# Substitutions in a nanobody against a HEAT repeat protein

The target is a HEAT repeat domain-containing protein from Zetaproteobacteria, and the sequence used here may be a single domain of it.

Target sequence: MKRLPGALMTDDDSQSSHAGFLLTVLADKDEDACLRENAAVYLGHMDDPMILAALICLASDADQYDRLLERCGNAIAETWDRNRDFDIRPVIDQVTEPAREAIRGWLNSK

The binder is a 113-residue nanobody with this starting sequence: QVQLVESGGGLVQPGRSLRLSCAASGYISDSELMAWYRQAPGKQRELVASILGPGRTFYADSVKGRFTISRDNGKNTVYLQMNSLKPEDTAVYYCNVFGTDYWGQGTQVTVSS

This is the structural model for those sequences.
Amino acid sequence: MKRLPGALMTDDDSQSSHAGFLLTVLADKDEDACLRENAAVYLGHMDDPMILAALICLASDADQYDRLLERCGNAIAETWDRNRDFDIRPVIDQVTEPAREAIRGWLNSK
Amino acid sequence: QVQLVESGGGLVQPGRSLRLSCAASGYISDSELMAWYRQAPGKQRELVASILGPGRTFYADSVKGRFTISRDNGKNTVYLQMNSLKPEDTAVYYCNVFGTDYWGQGTQVTVSS
């Protein structure tokens, strides 16, 4: 087993707590931008409904800067593409324009 | 491709300490999420600790307060200081750049009377 993301590689309680840790970094407006942006990328590699909900919430927050919103959009699209277990169209309508453009970019590259 | 080499494992009595090292063959930015995992026989590999940036750290509940993850600026190395070791900590320990296929051979930690 080589790749980490996925249900077979995770301890259920530790991964939920780890997701929470990354979400805290992502949500911290005082944190270094590179760390916040990388947290969004890492969260996009994890399969957890709570992660997806939080990413959509942040991607819908117009007070966040464009680069972070783009990373959140990419993470949402990557999660959708891996699981195909929800309708992405309402999400595209809900999120901010930078996140929307990132999602559309993913869909068009497919 | 980054190569990761774990070291510092061994056989120790309960209550003792060990320090694990993870040396990377290439540059790893401190913006990368570095993690320690462990796998006991017959169990799934589990996350033990991770470090993001200069000081954002995470610990699994089972090791919180006993283990400390750190990184050495300039030496491209991540450490796991393991104090107050218990038999339940017996496992092969691996370091990994989170979300990647880059795994080493691991280092065995055995805590036994």

Numbering runs sequentially along each chain and follows no antibody scheme. The site is largely helical. The target's Phe21, Leu22, Val25, Leu35 and Tyr42 offer hydrophobic surface, His18 and Asn38 add polar groups, and a loop carries the acidic Asp28 and Glu31.

At the start, the binder's CDR1 hydrogen-bonds to target Asn38 and Tyr42. Its CDR2 contributes Ser50, Leu52, Arg56 and Phe58, and its CDR3 supplies Phe98. Each variant is made from the best design so far, the reference, and compared with it. However plausible they look, the structures and binding effects are all computed, not measured.

## S31L/L33G/R56H

Placed in the reference, S31L/L33G/R56H shifts predicted binding sharply for the worse. In the reference, the backbones of binder Ser31 and Leu33 hydrogen-bond to target Asn38 and Tyr42, while Arg56 lies against target Phe21 and Val25 and forms salt bridges with Asp28 and Glu31. The variant cannot be placed reliably. Histidine, shorter and mostly neutral, probably cannot maintain those bridges, though either CDR1 substitution could also be responsible.

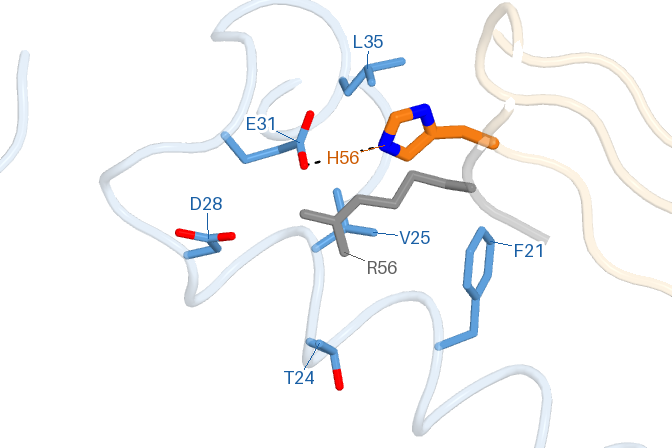
R56H near target Phe21, Val25, Asp28 and Glu31, with the old side chain gray, the new one orange and target residues blue. Throughout, dashed lines are the polar contacts of just the one model drawn; the text follows the consensus of the predictions, so the two can differ.

## L52A/G53D

For L52A/G53D, predicted affinity is far down. Binder Leu52 rests on target Val25 and Leu35, and Gly53 grazes Leu35. No dependable pose emerges for the variant, but trimming the leucine and setting a carboxylate beside a hydrophobic patch could each be costly.

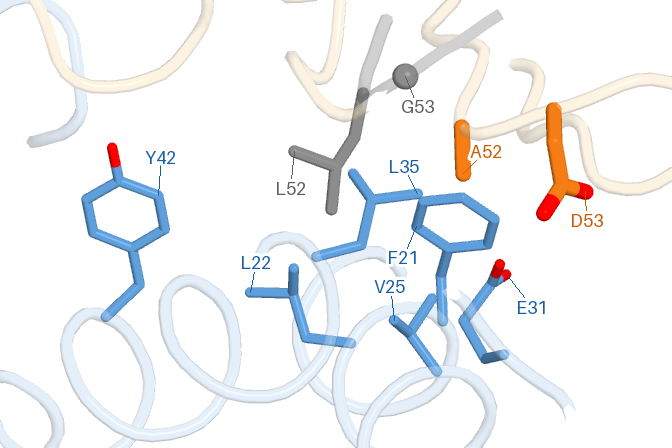
L52A/G53D beside target Leu22, Val25 and Leu35.

## E32D/F58N

The E32D/F58N change seems to hurt predicted binding. The shorter binder Asp32 loses the hydrogen bond to target Tyr42. Binder Phe58 spans target Ser17, His18 and Phe21, whereas asparagine holds only Phe21. The nanobody shifts, and target His18 trades its hydrogen bond with binder Ser50 for one with Tyr37, apparently without making up the loss.

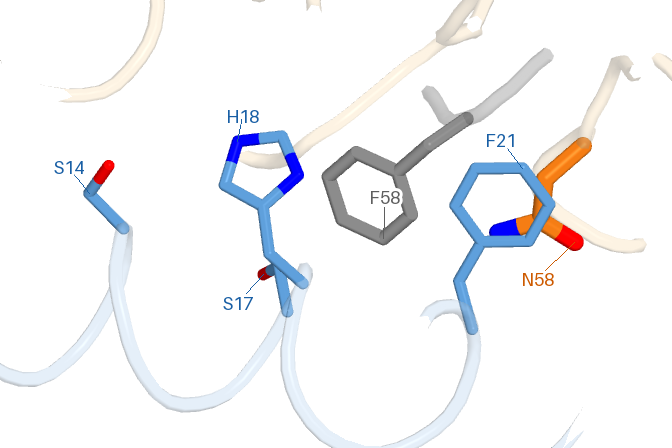
F58N facing target Ser17, His18 and Phe21.

## L52V/F58L

With L52V/F58L, the nanobody is expected to be a poorer binder than the reference. Val52 keeps target Leu35 but exchanges Val25 for Phe21, and Leu58 lets go of target His18 as the pose moves. Both side chains remain hydrophobic, which suggests that size and shape matter here as well.

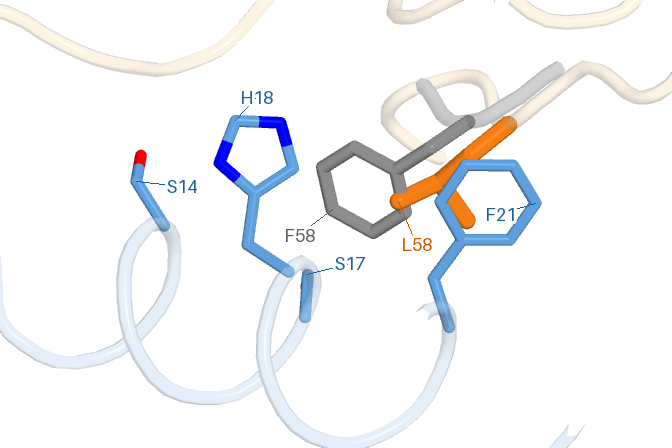
F58L alongside target Ser17, His18 and Phe21.

## S31P/L33Y/L52E

S31P/L33Y/L52E gives a much looser predicted binder than the reference. With no trustworthy pose, we can reason only from the old contacts. Glutamate puts charge where Leu52 meets target Val25 and Leu35, proline constrains a backbone that bonds to target Asn38, and tyrosine may crowd the space that Leu33 fills against target Leu22 and Tyr42.

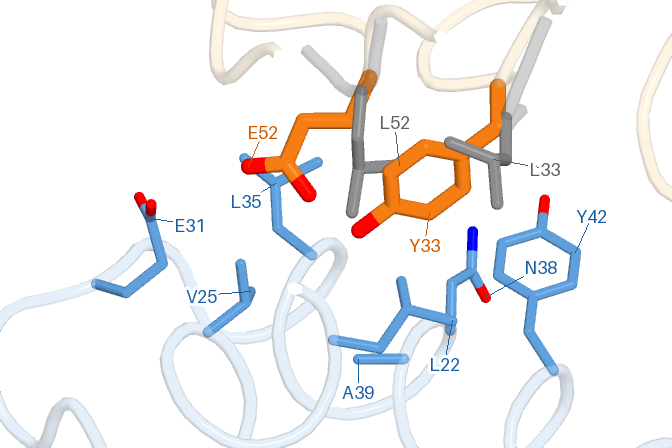
L33Y and L52E, laid onto the reference pose, near target Leu22, Val25, Leu35 and Tyr42.

## T57Y/F58I

Modelling suggests that the binder loses affinity with T57Y/F58I. Position 57 only skims target Phe21 either way, and Ile58 meets the same target residues as phenylalanine: Ser17, His18 and Phe21. The pose shifts, bringing binder Tyr37 to target Thr10 and Ser14. These contacts do not explain the loss, although a flat ring may fit better than a branched chain.

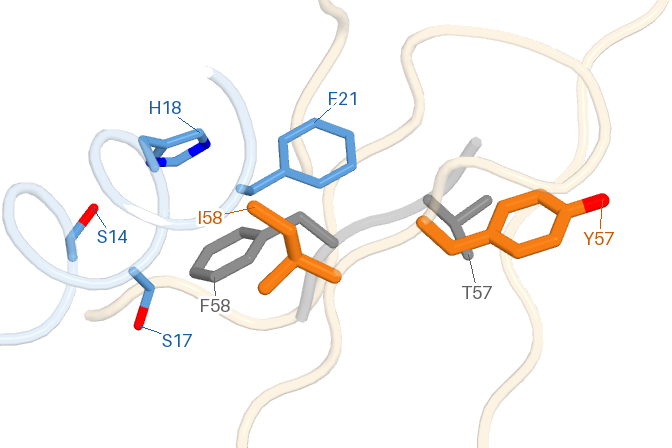
T57Y/F58I with target Ser14, Ser17, His18 and Phe21.

## P54E/F58N

Introducing P54E/F58N moves computed binding a long way in the unfavorable direction. Binder Pro54 has only a glancing contact with target Leu35, while Phe58 covers target Ser17, His18 and Phe21. The variant's placement is uncertain. Losing the ring is a likely cost, but E32D/F58N suffers less, so the accompanying substitution seems to matter too.

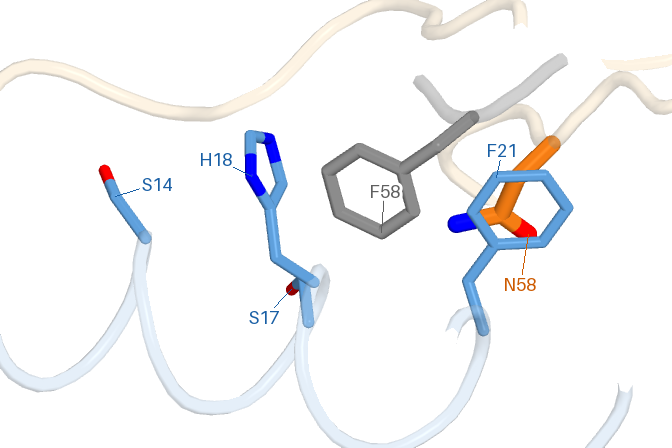
F58N near target Ser14, Ser17, His18 and Phe21.

## G53M/R56W/T100E

Predicted affinity drops steeply with G53M/R56W/T100E, and no convincing complex forms. In the reference, binder Gly53 and Thr100 are peripheral, lightly touching target Leu35 and the Lys2–Arg3 pair respectively. The most evident liability is Trp56, which offers a broad surface but cannot form arginine's salt bridges with target Asp28 and Glu31.

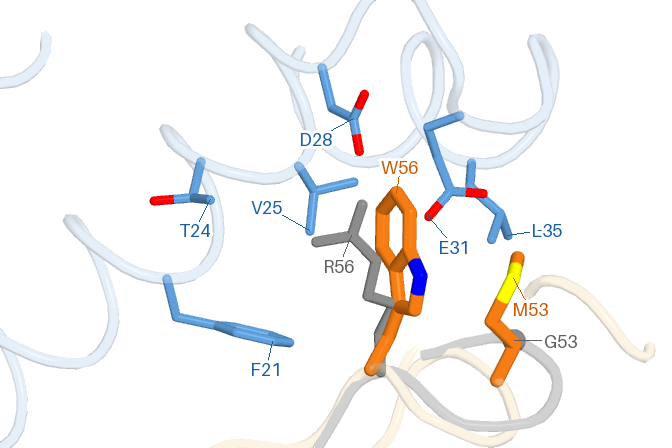
R56W and G53M, laid onto the reference pose, beside target Val25, Asp28, Glu31 and Leu35.

## L33P/F58M/D101E

The L33P/F58M/D101E change appears to hurt badly in the prediction, leaving the pose unresolved. Proline lacks an amide hydrogen and restricts the backbone, so it may disrupt Leu33's hydrogen bond to target Tyr42. The binder also gives up the Phe58 ring and lengthens Asp101, which sits against target Lys2. Their effects cannot be separated.

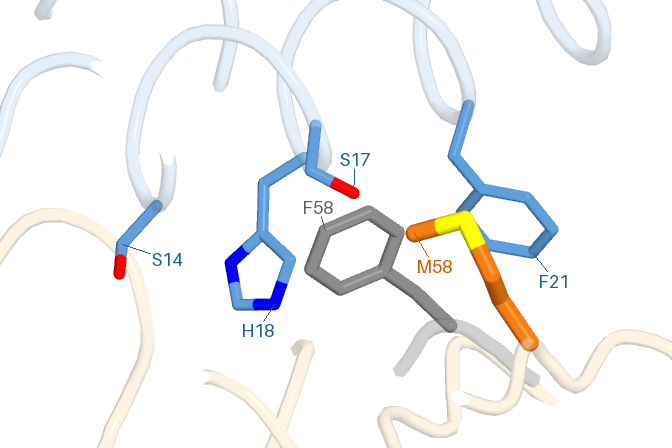
F58M next to target Ser17, His18 and Phe21.

## S31K/L33Y/F98Q

A nanobody carrying S31K/L33Y/F98Q is predicted to bind far more poorly than the reference. Its new contacts cannot be read reliably. Glutamine replaces a ring that lies against target His18, Tyr42 and Met46, and the larger CDR1 side chains may disturb the backbone's approach to target Asn38 and Tyr42.

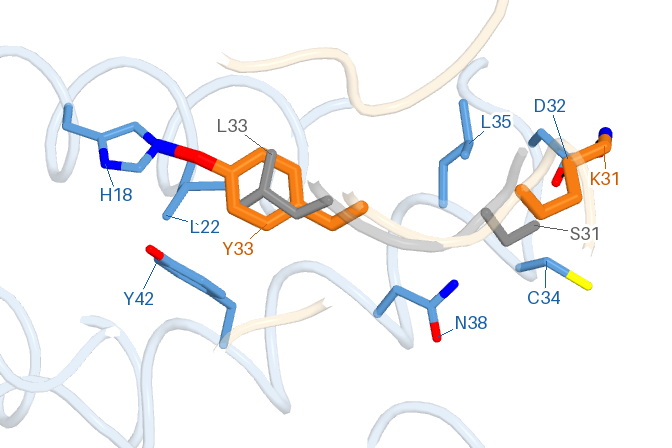
S31K and L33Y near target Cys34, Asn38 and Tyr42.

## L52F/G55R/G99P

L52F/G55R/G99P yields a tighter predicted binder and becomes the reference. Phe52 keeps leucine's contacts with target Val25 and Leu35 and adds Phe21, Leu22, Asn38 and Ala39. Pro99 settles against target Asn38, where glycine only brushed Arg3 and His45, and Arg55 just reaches target Glu31.

Some contacts go, including the hydrogen bond from binder Glu32 to target Tyr42. Fuller coverage of the hydrophobic patch by Phe52 is the most attractive explanation for the gain, but no variant isolates it.

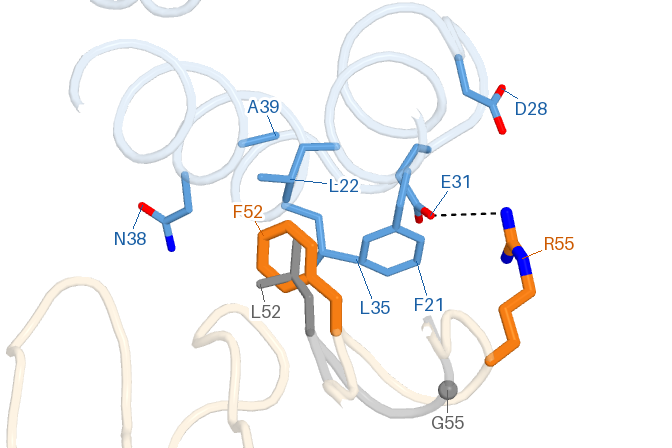
L52F and G55R among target Phe21, Leu22, Glu31, Leu35 and Asn38.

## D30F/R56V/P99N

With D30F/R56V/P99N, the modelled binder loses a great deal of affinity and has no well-defined placement. Valine has neither the reach nor the charge to engage target Asp28 and Glu31 as Arg56 does. Replacing binder Pro99 at target Asn38, or Asp30 at the fringe of target Leu35, may add to the damage.

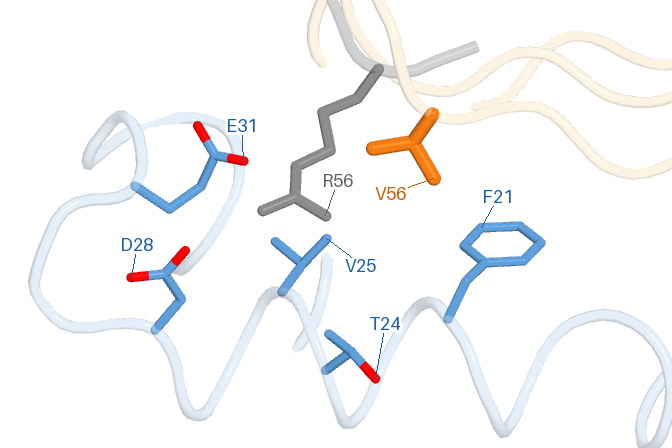
R56V opposite target Phe21, Val25, Asp28 and Glu31.

## T57M/P99L

Placed in the reference, T57M/P99L shifts predicted binding favorably, and both substitutions carry forward. Leu99 exchanges proline's contact with target Asn38 for Tyr42 and His45, whose rings are suitable partners for a longer aliphatic side chain. Met57, like threonine, hardly meets target Phe21. The contacts therefore point toward position 99, without proving it responsible.

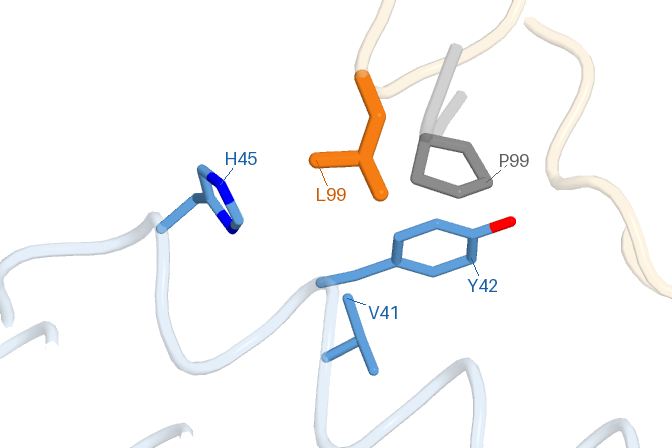
P99L near target Val41, Tyr42 and His45, with the old binder laid onto the new pose.

## S50M/F58L/F98V

For S50M/F58L/F98V, computed affinity is down. Met50 replaces serine's hydrogen bond to target His18 with nonpolar contact against His18 and Phe21. Leu58 retains only target Phe21, and Val98 meets target His18 where phenylalanine met Tyr42. The pose shifts and binder Tyr37 bonds to His18, which seemingly does not repay the missing rings and serine hydroxyl.

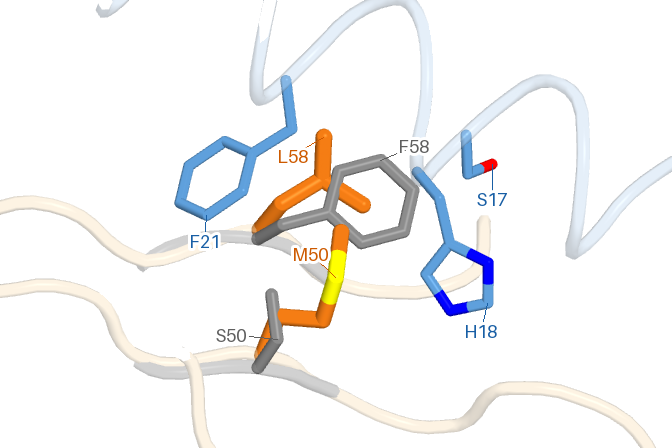
S50M and F58L by target Ser17, His18 and Phe21, with the old binder laid onto the new pose.

## L33F/R56M/F98P

The L33F/R56M/F98P change is predicted to hurt severely, and no credible pose remains. Binder Leu33 and Phe98 both lean on target Tyr42, so two of that ring's partners change at once. Methionine can mimic the aliphatic stem of Arg56 but offers no charge to the target's acidic loop.

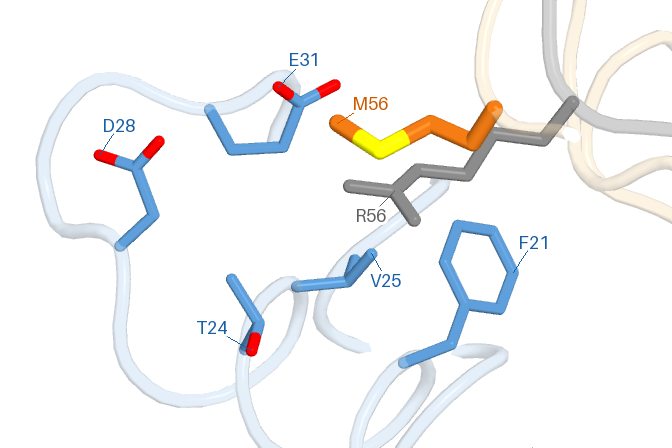
R56M beside target Phe21, Val25, Asp28 and Glu31.

## G53T/P54E/M57T

With G53T/P54E/M57T, the nanobody is expected to be a better binder, and it becomes the reference. The contacts do not show why. Thr53 and the restored Thr57 graze target Leu35 and Phe21, as their predecessors do, and position 54 has no persistent partner before or after. Binder Phe52 even loses target Asn38 and Ala39. Still, Glu54 is evidently acceptable in this setting despite the poor showing of P54E/F58N, a reminder that a failed combination does not condemn each member.

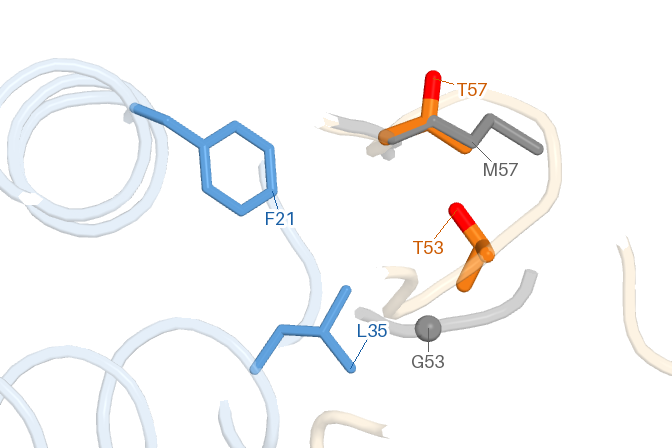
G53T and M57T near target Leu35 and Phe21, with the old binder laid onto the new pose.

## E32D/L99P

E32D/L99P is predicted to bind about as tightly as the reference, which stays in place. Binder Glu32 has by now regained its hydrogen bond to target Tyr42, and aspartate loses it. Pro99 leaves target Tyr42 and His45 for Asn38. As the pose shifts, target Tyr42 also loses its bond to the binder's Leu33 backbone but gains one from Tyr37, while binder Phe98 picks up target Val41. The gains may roughly offset the losses.

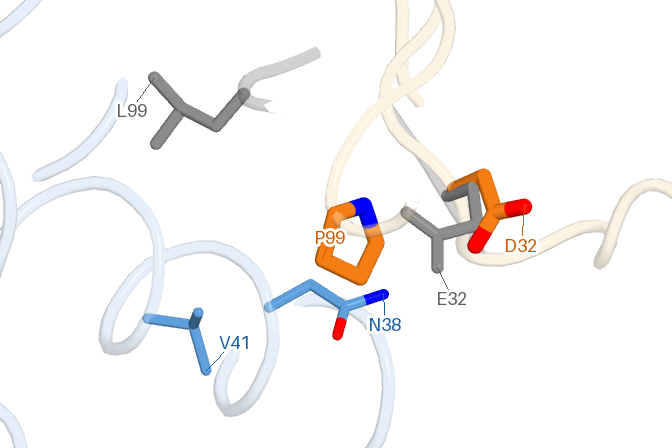
E32D/L99P beside target Asn38 and Val41, with the old binder laid onto the new pose.

## T100S/D101N

Modelling suggests that the binder roughly retains its affinity with T100S/D101N, and the pair is not carried forward. Neither position holds a lasting contact with the target before or after, consistent with their tolerating conservative substitutions. Binder Ser50 loses some packing against target His18 at no evident cost.

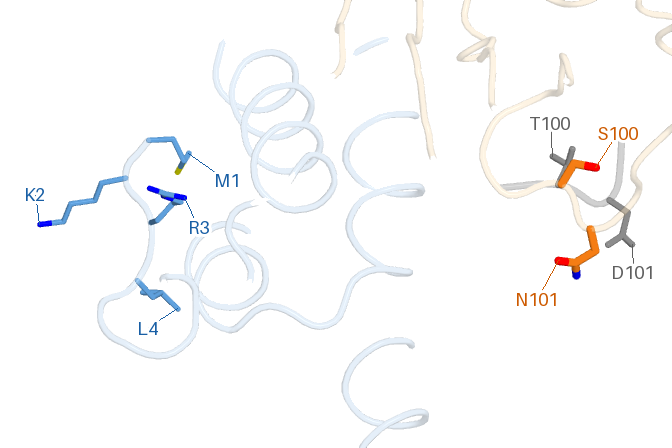
T100S/D101N with target Met1, Lys2, Arg3 and Leu4.

## The final design and what the target wants

The best design is the reference established by G53T/P54E/M57T. It differs from the start by L52F/G53T/P54E/G55R/G99L, is predicted to bind far better, and has a confidently modelled interface.

Final sequence: QVQLVESGGGLVQPGRSLRLSCAASGYISDSELMAWYRQAPGKQRELVASIFTERRTFYADSVKGRFTISRDNGKNTVYLQMNSLKPEDTAVYYCNVFLTDYWGQGTQVTVSS

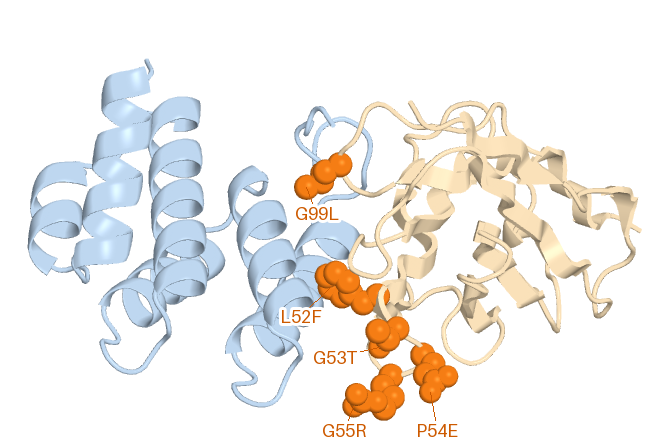
The final complex, with the target pale blue, the binder pale orange and side chains that differ from the start as orange spheres.

The predictions favor a CDR2 that covers the target's hydrophobic surface and reaches its acidic loop. That means a large hydrophobic residue at binder position 52, where phenylalanine spans target Phe21, Leu22, Val25, Leu35 and Tyr42. It also means Arg56, with its stem on target Phe21 and Val25 and its charge at Asp28 and Glu31. Phe58 covers target Ser17, His18 and Phe21, and the small, polar Ser50 bonds to His18.

Around target Tyr42, the favored binder has hydrogen bonds from Glu32 and the Leu33 backbone, with hydrophobic contact from Leu33, Phe98 and Leu99. The Ser31 backbone holds target Asn38. There appears to be more freedom at binder positions 53 to 55, 57, 100 and 101, and the E32D/L99P pair is tolerated.

The predictions argue against smaller or charged residues at position 52, and against replacing the binder's Ser31, Leu33, Arg56, Phe58 or Phe98, since every variant that does so fares worse. Because the substitutions always come in groups, each of these single-position preferences remains an inference.